# Editing a minibinder against a DUF4399 domain-containing protein

Target, a DUF4399 domain-containing protein: MTPSTSRRWLAAAACVGLFAAAGAARADGVSFVEPKDGATVSSPVHVKFAVDGMTVAPAGTTTPGTGHHHLLIDSGPLPKGEVVPANDKSLHYGKGQTEADVPLPPGDHTLTAQFADGAHRSDGPDWAQTVTVHVK

Starting binder: QIETQAERRARKAKELLKKYGISPEEMVKLLVFAGKKIGIPDFYKDPEERLKELKENPEEAIEALIYDLATFSEKDLEKLIKEFKKLQ

Co-folded model of the target and the binder:
Amino acid sequence: MTPSTSRRWLAAAACVGLFAAAGAARADGVSFVEPKDGATVSSPVHVKFAVDGMTVAPAGTTTPGTGHHHLLIDSGPLPKGEVVPANDKSLHYGKGQTEADVPLPPGDHTLTAQFADGAHRSDGPDWAQTVTVHVK
Amino acid sequence: QIETQAERRARKAKELLKKYGISPEEMVKLLVFAGKKIGIPDFYKDPEERLKELKENPEEAIEALIYDLATFSEKDLEKLIKEFKKLQ
Repeated sequence: MTPSTSRRWLAAAACVGLFAAAGAARADGVSFVEPKDGATVSSPVHVKFAVDGMTVAPAGTTTPGTGHHHLLIDSGPLPKGEVVPANDKSLHYGKGQTEADVPLPPGDHTLTAQFADGAHRSDGPDWAQTVTVHVK
Repeated sequence: QIETQAERRARKAKELLKKYGISPEEMVKLLVFAGKKIGIPDFYKDPEERLKELKENPEEAIEALIYDLATFSEKDLEKLIKEFKKLQ
């Protein structure tokens, strides 16, 4: 077997699978339709989510392969199986909402879309996306 | 690993609700109180819908309320319950 296989794998797999594109992703995962990473936006910030490979359902629905979105402000993805905490920087869209207007103070913020099951357990970093925005 | 973090949070929430005698209807009011205090619109919007679900499907509605309340840490939830009880 040739040793060059690892080099081809690294180039092909790493470039596509590690960066969920702004907007609709082609691989399984969670993405922001809005805002785009690096966007300059006004408050309230319009946020729109997409998920590929799972189905959006209300909180309390524990059917495998279903879940809903949380928005984590200024924090990153959560480990799989951990409850997504509720606080003013950890917003919950438990009716299956995929859009919201989010008040944010001026400055740079990270926004993480985290998919979670009906008991609010994080599906882990593979089901999350972080973008940075400049809020005017 | 005997108990997951999620299982522990749900168990602790149930224990606190029992400790302070929070009825299912009070769980809705508590969630509204906590949501308004912390700034979580999903918790305080549509309280009448939550009460309707509680009447129509009480076991499922109670479970969903416990999951929502378990998103607060045990310490924060107990503080919220104590504050809520003072207003009753």

Every structure described here, and every gain, loss or tie in binding, is a computational estimate rather than a measurement.

## T71->D

With T71->D, the design was expected to be a much weaker binder than the starting sequence, which served as the first reference. T71, in the binder's fourth helix, had packed against target V83, A86 and H120 while making a backbone-to-backbone hydrogen bond with A86. The aspartate variant could not be placed on the target with confidence, so its contacts are unknown. A carboxylate is costly to strip of water, and it probably suited this partly nonpolar spot poorly.

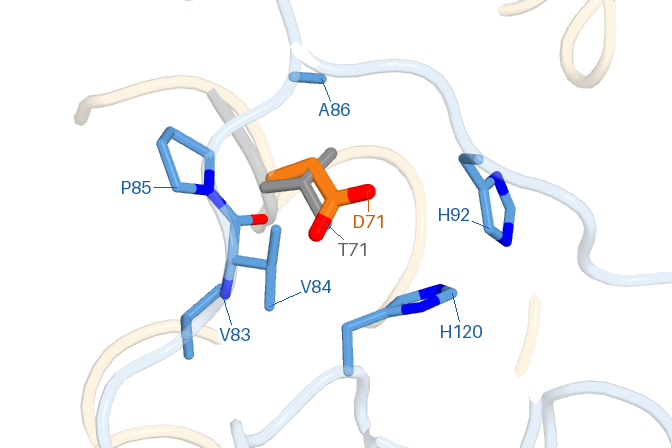
T71->D laid onto the earlier design's pose near target V83, A86 and H120, with the old side chain gray, the new one orange and target residues blue. In every panel, a dashed line is a polar contact in that particular model; the text counts only contacts that most of the models share.

## T71->I

T71->I also gave a design expected to be a far weaker binder, again without a reliable pose. Isoleucine keeps threonine's branched shape and carries no charge, so charge alone could not account for both losses. It is larger and lacks the hydroxyl, which suggested that the space beside target V83, A86 and H120 called for something small and neutral.

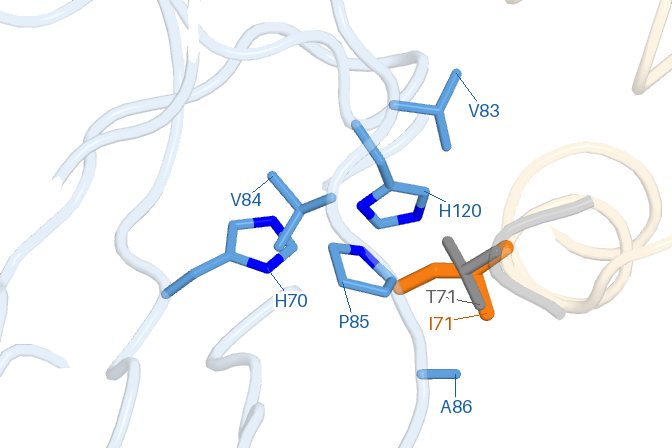
T71->I with target V83, V84, P85, A86 and H120.

## E49->T

The E49->T design was expected to bind about as well as the reference, and the edit was not kept. E49, in the binder's third helix, had formed a salt bridge with target K95. The shorter, neutral threonine made no consistent contact, while binder D42 gained a hydrogen bond to the backbone of K95. Either that bond compensated or the salt bridge had been worth little, as is common for ion pairs exposed to water.

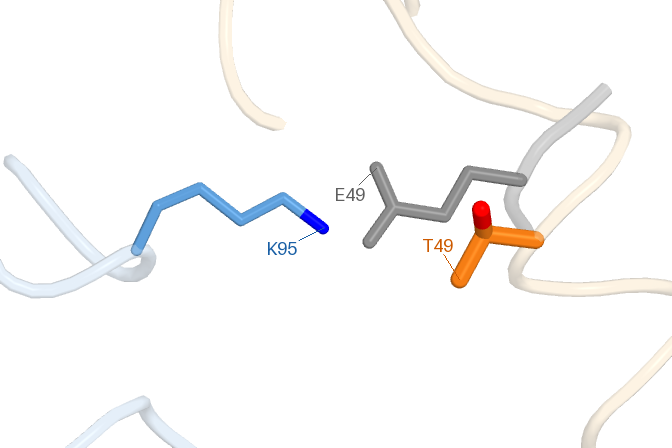
E49->T with target K95.

## I40->D

I40->D produced a design expected to be a stronger binder, and it became the reference. I40, in the loop after the binder's second helix, had rested on target A86 and N87. The aspartate instead grazed L91 and H92 in a target strand, and binder Q5 lost its packing on target V83.

Such sparse contacts did not explain the gain. One possibility is that a short polar side chain suited the loop and its approach to the strand better than a hydrophobic one.

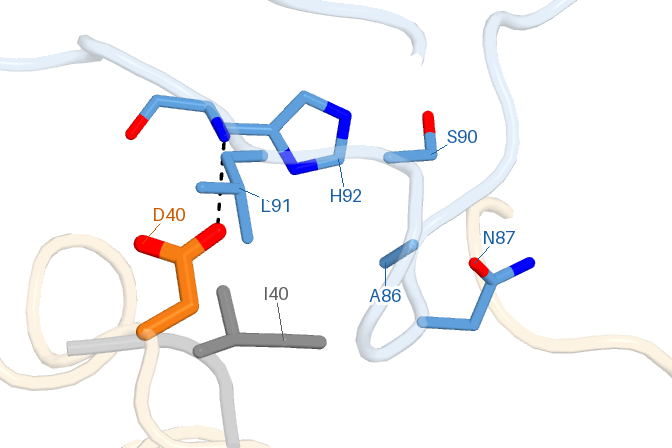
I40->D with target A86, N87, L91 and H92.

## Q5->E

A much weaker binder was predicted for Q5->E. In the binder's first helix, Q5 had lain against target E82 and hydrogen-bonded to the backbone of V83. Glutamate retained a bond to that backbone and packed on V83, but no longer touched E82. Binder T71 also lost its packing on V83.

New contacts from binder I38 to target D88, D40 to L91 and D42 to H92 did not make up the difference. Since glutamine and glutamate are nearly the same shape, the likeliest cause was the negative charge placed beside target E82.

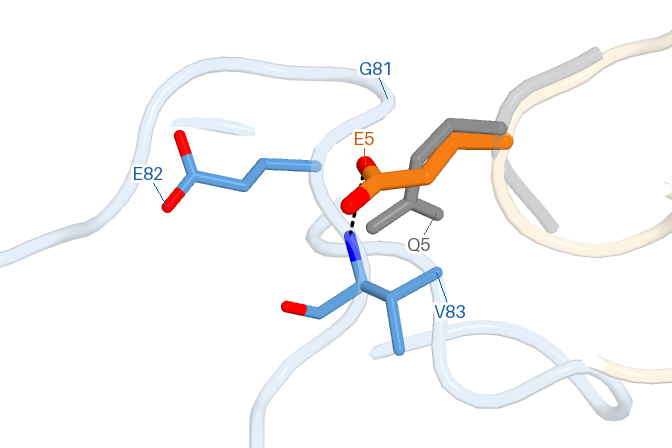
Q5->E with target G81, E82 and V83, the old binder laid onto the new pose.

## A6->G

Removing a single methyl group with A6->G left a design expected to be a far weaker binder. A6, in the first helix, had packed against target R121. Glycine lost that contact and only brushed target V83, and binder T71 again came away from V83. The edit probably cost both a small, close-fitting surface and some helical stability, since alanine favors a helix and glycine tends to loosen one.

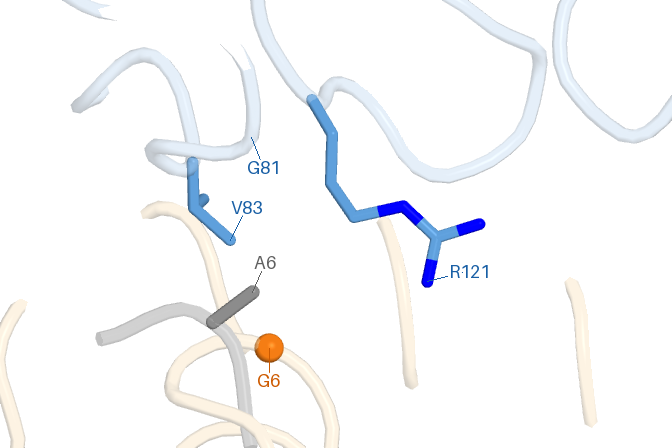
A6->G with target G81, V83 and R121.

## R9->W

The R9->W design was expected to be a weaker binder than the reference. R9, one helical turn beyond A6, had packed on target V83, and tryptophan did the same. Binder Q5 even regained its packing on V83, while D40 packed on target L91 and hydrogen-bonded to H92. The contacts therefore did not account for the decline, though they showed that a large ring found no additional partner here.

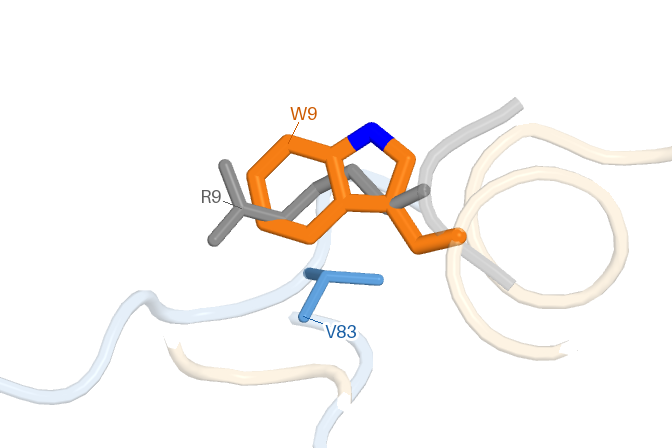
R9->W with target V83.

## F72->L

For F72->L, the expectation was a substantially weaker binder. F72 sat in the loop just after the binder's fourth helix and packed on target A86, as did its replacement. With the partner unchanged, the reason was not evident. The aromatic ring may have covered A86 more fully, or supported the binder's own structure around T71 in a way leucine could not.

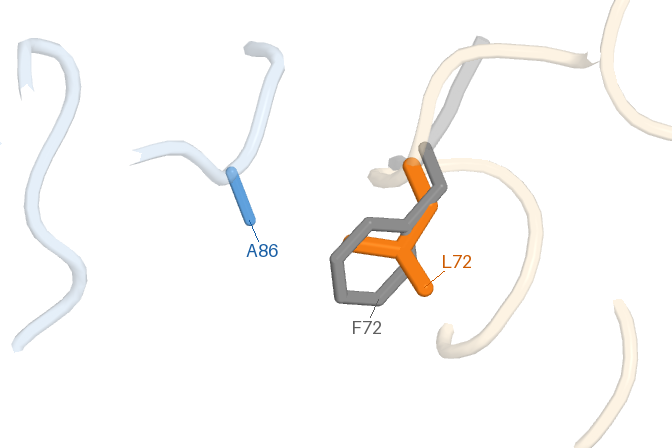
F72->L with target A86.

## D68->S

D68->S was expected to make a much weaker binder, and no trustworthy pose emerged for it. D68, in the binder's fourth helix, had hydrogen-bonded to target H120. Serine can form hydrogen bonds too, but it is shorter and uncharged. It plausibly failed to replace the carboxylate as a partner for the histidine ring.

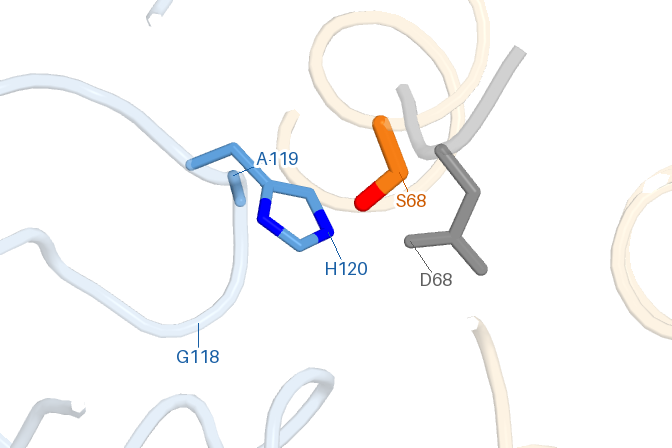
D68->S with target G118, A119 and H120.

## D68->E

The more conservative D68->E likewise yielded a design expected to be a far weaker binder. Glutamate packed against target H120 but did not reproduce aspartate's hydrogen bond. The charge had been preserved, so the extra methylene seemed to have carried the carboxylate out of position. Together with the serine result, this pointed to a need for an acceptor at just the right distance.

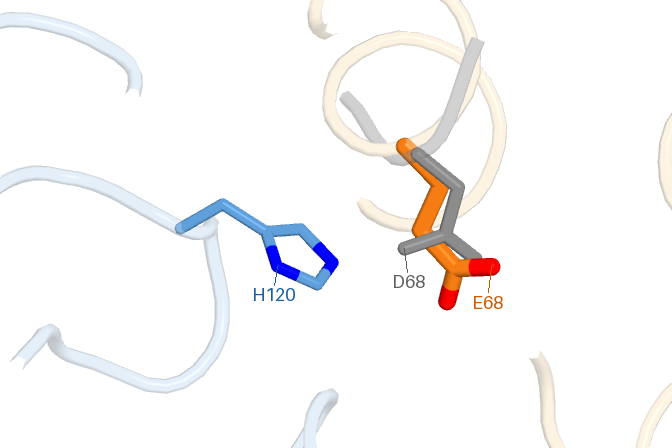
D68->E with target H120.

## R9->K

Predicted binding was essentially unchanged by R9->K, and arginine stayed in the reference. Lysine packed on target V83 just as arginine had. Both offer a long, flexible hydrocarbon stem with a positive tip, so the guanidinium group itself appeared dispensable.

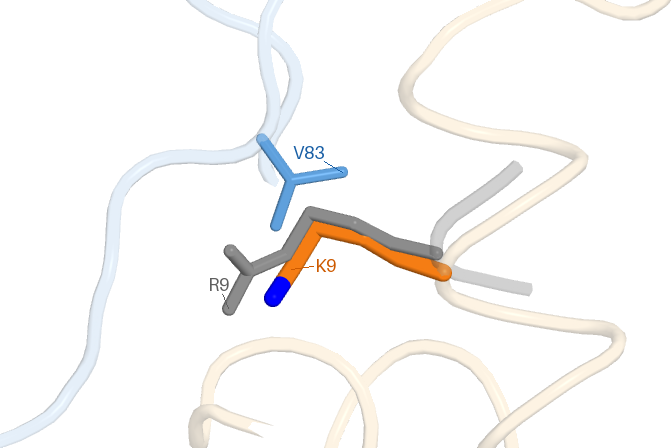
R9->K with target V83.

## K45->W

The K45->W design was expected to be neither a stronger nor a weaker binder, so it was not carried forward. K45, in the binder loop leading to the third helix, had made only glancing contact with target G94 and K95. Tryptophan packed on K95, but the added surface apparently counted for little against this flexible, charged side chain.

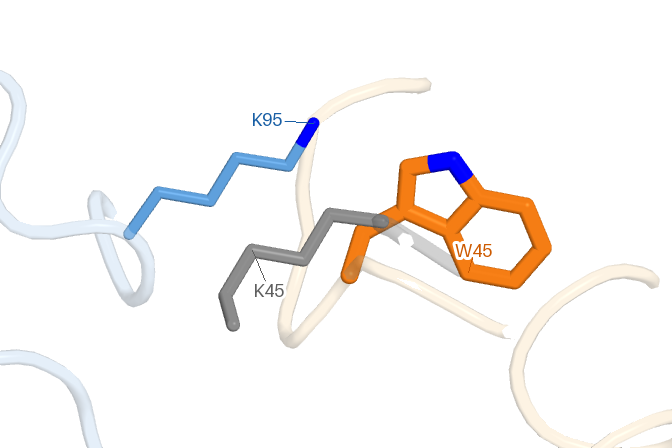
K45->W with target K95, the old binder laid onto the new pose.

## K45->E

Reversing the charge with K45->E gave a design expected to be a stronger binder, and it took over as the reference, with D40 retained. Where lysine had scarcely reached target G94 and K95, glutamate formed a salt bridge with K95. Binder D40 also gained a hydrogen bond to target H92.

Tryptophan had removed the positive charge without benefit, so the gain more likely came from adding a negative one. The tie for E49->T cautioned, however, that acids near target K95 were not all equally valuable.

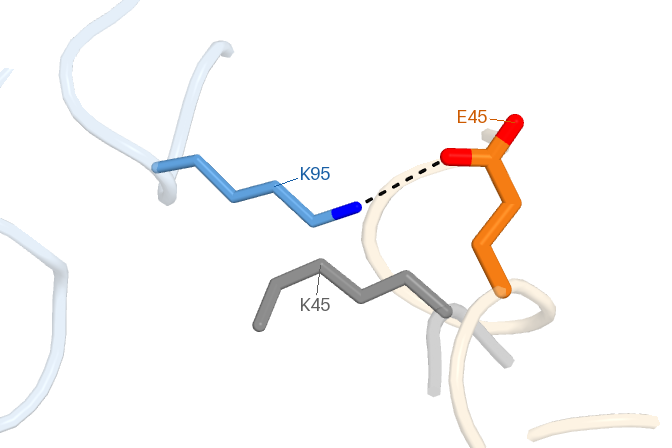
K45->E with target K95, the old binder laid onto the new pose.

## T71->L

T71->L was expected to be a much weaker binder than the updated reference. Leucine preserved threonine's backbone hydrogen bond with target A86 and its packing on A86 and H120, but lost V83. Binder D42 gained a salt bridge and a backbone hydrogen bond with target K95, which did not rescue the design.

Aspartate, isoleucine and leucine had now all fared badly here. Threonine's compact shape, its hydroxyl or both seemed to be needed where the binder's backbone approached the target so closely.

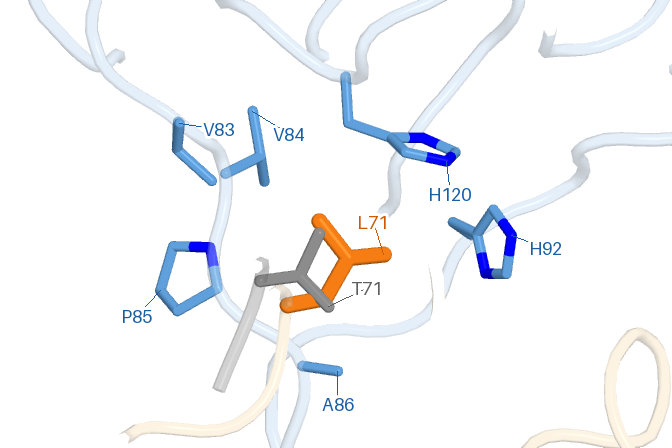
T71->L with target V83, P85, A86, H92 and H120.

## R9->I

The prediction for R9->I was a weaker binder. Isoleucine still packed on target V83, so the contacts again offered no explanation. The series was more informative: lysine was tolerated, whereas two neutral hydrophobic residues were not as good. That suggested a preference for a flexible, positively charged side chain, perhaps because target V83 lies next to the acidic E82.

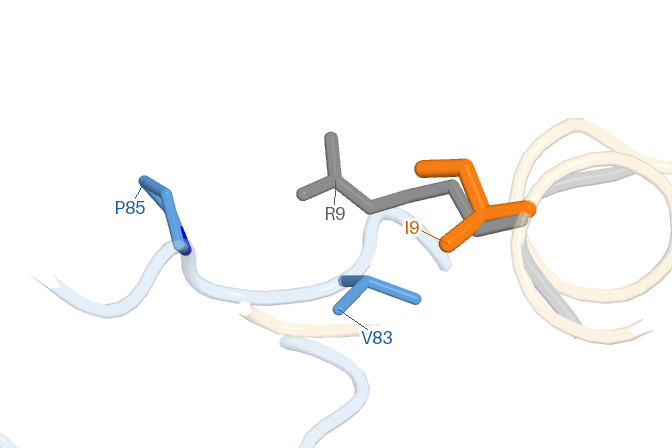
R9->I with target V83 and P85.

## T4->D

With T4->D, the design was expected to be a stronger binder, and it became the reference, keeping D40 and E45. T4, just ahead of the binder's first helix, had made no lasting contact with the target. Aspartate formed a salt bridge with target R121, the residue on which binder A6 packed. This pairing was the most direct explanation, although an aspartate at the start of a helix can also stabilize it.

Contacts shifted elsewhere too. At target K95, binder D42 gained a salt bridge and a backbone hydrogen bond, D46 lost its salt bridge, and the like-charged R50 came close. Binder T71 lost its packing on target V83, so that contact was evidently not essential, and its loss alone probably had not caused the earlier declines.

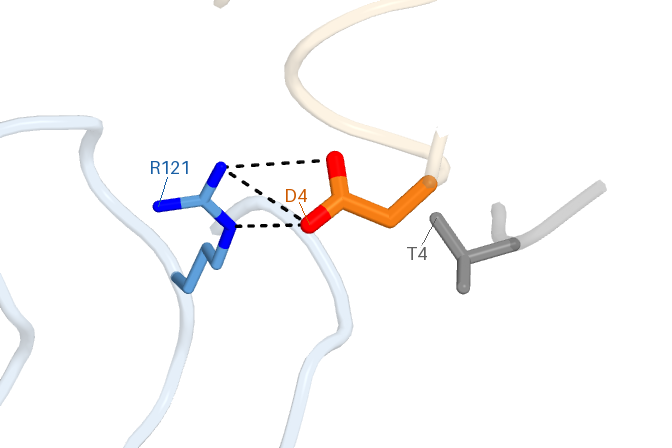
T4->D with target R121.

## A6->G

Applied to this reference, A6->G was once more expected to give a far weaker binder. Alanine's packing on target R121 dwindled to faint contacts with R121 and V83. Around target K95 the preceding shifts reversed: binder D46 regained its salt bridge, D42 lost its salt bridge and backbone bond, and R50 moved away. Having D4 available to pair with R121 thus did not seem to relieve the need for alanine's methyl group or its helical preference.

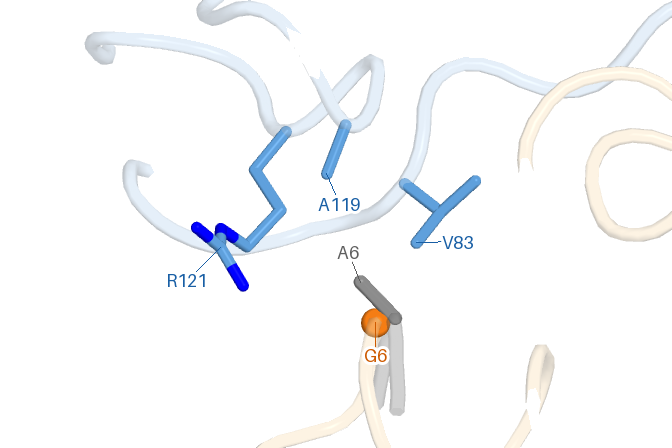
A6->G with target V83, A119 and R121.

## D40->Q

D40->Q gave a design expected to be a weaker binder. In the reference, D40 packed on target L91 and hydrogen-bonded to both the backbone and the side chain of H92. Glutamine kept the packing and the backbone bond but lost the bond to the ring.

The neighbors changed as well. Binder D42 lost hydrogen bonds to target H92 and the G94 backbone, and binder I38 left target D88. Fresh packing by binder F43 on target A86 and E45 on K95 did not compensate. Polarity alone appeared insufficient at position 40, and the short carboxylate probably helped align the whole loop against the target.

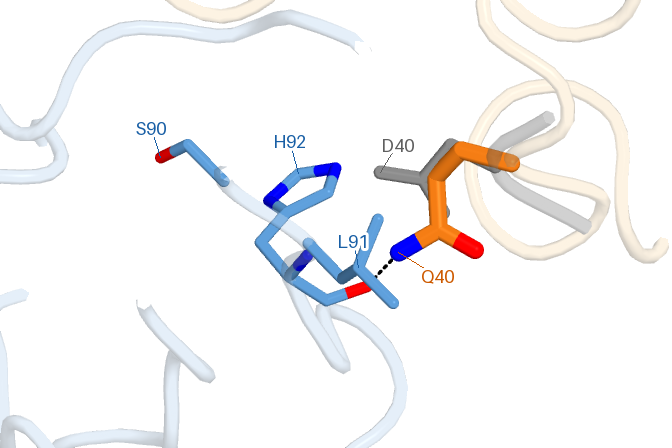
D40->Q with target S90, L91 and H92.

## T4->D + I40->D + K45->E

The best design overall carried T4->D + I40->D + K45->E and was expected to be a much stronger binder than the starting sequence. Its interface was modelled with confidence.

Final binder: QIEDQAERRARKAKELLKKYGISPEEMVKLLVFAGKKIGDPDFYEDPEERLKELKENPEEAIEALIYDLATFSEKDLEKLIKEFKKLQ

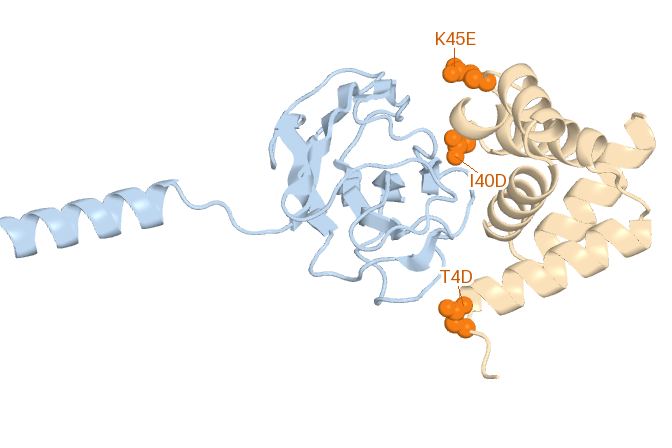
The whole final complex, with the target pale blue, the binder pale orange and the side chains that differ from the start as orange spheres.

## What the target wants from a binder

The predictions favored a close fit against the target's E82 to A86 loop and its H120 and R121. On the binder, that meant a neutral glutamine at 5, alanine at 6, a long basic residue at 9, aspartate at 68, threonine at 71 and phenylalanine at 72. Binder I38 and Y67 added packing on target A86 to D88 and on A119, respectively, but were never varied.

They also favored acids facing the target's basic residues and histidines: D4 at R121, D40 at H92 and E45 near K95. The E45 salt bridge did not persist in the final model, where binder D42 paired with K95, so a generally acidic loop may have mattered more than one fixed ion pair. D42 also hydrogen-bonded to target H92 and Q97, and binder F43 packed on H92, though neither was tested.

The changes to avoid, by these predictions, were an acid at binder position 5 beside target E82, glycine at 6, leucine at 72, a longer or shorter side chain at 68, glutamine at 40, and charge or extra bulk at 71. Hydrophobic replacements at 9, 45 and 71 brought no predicted gain, whereas each improvement came from a well-placed carboxylate.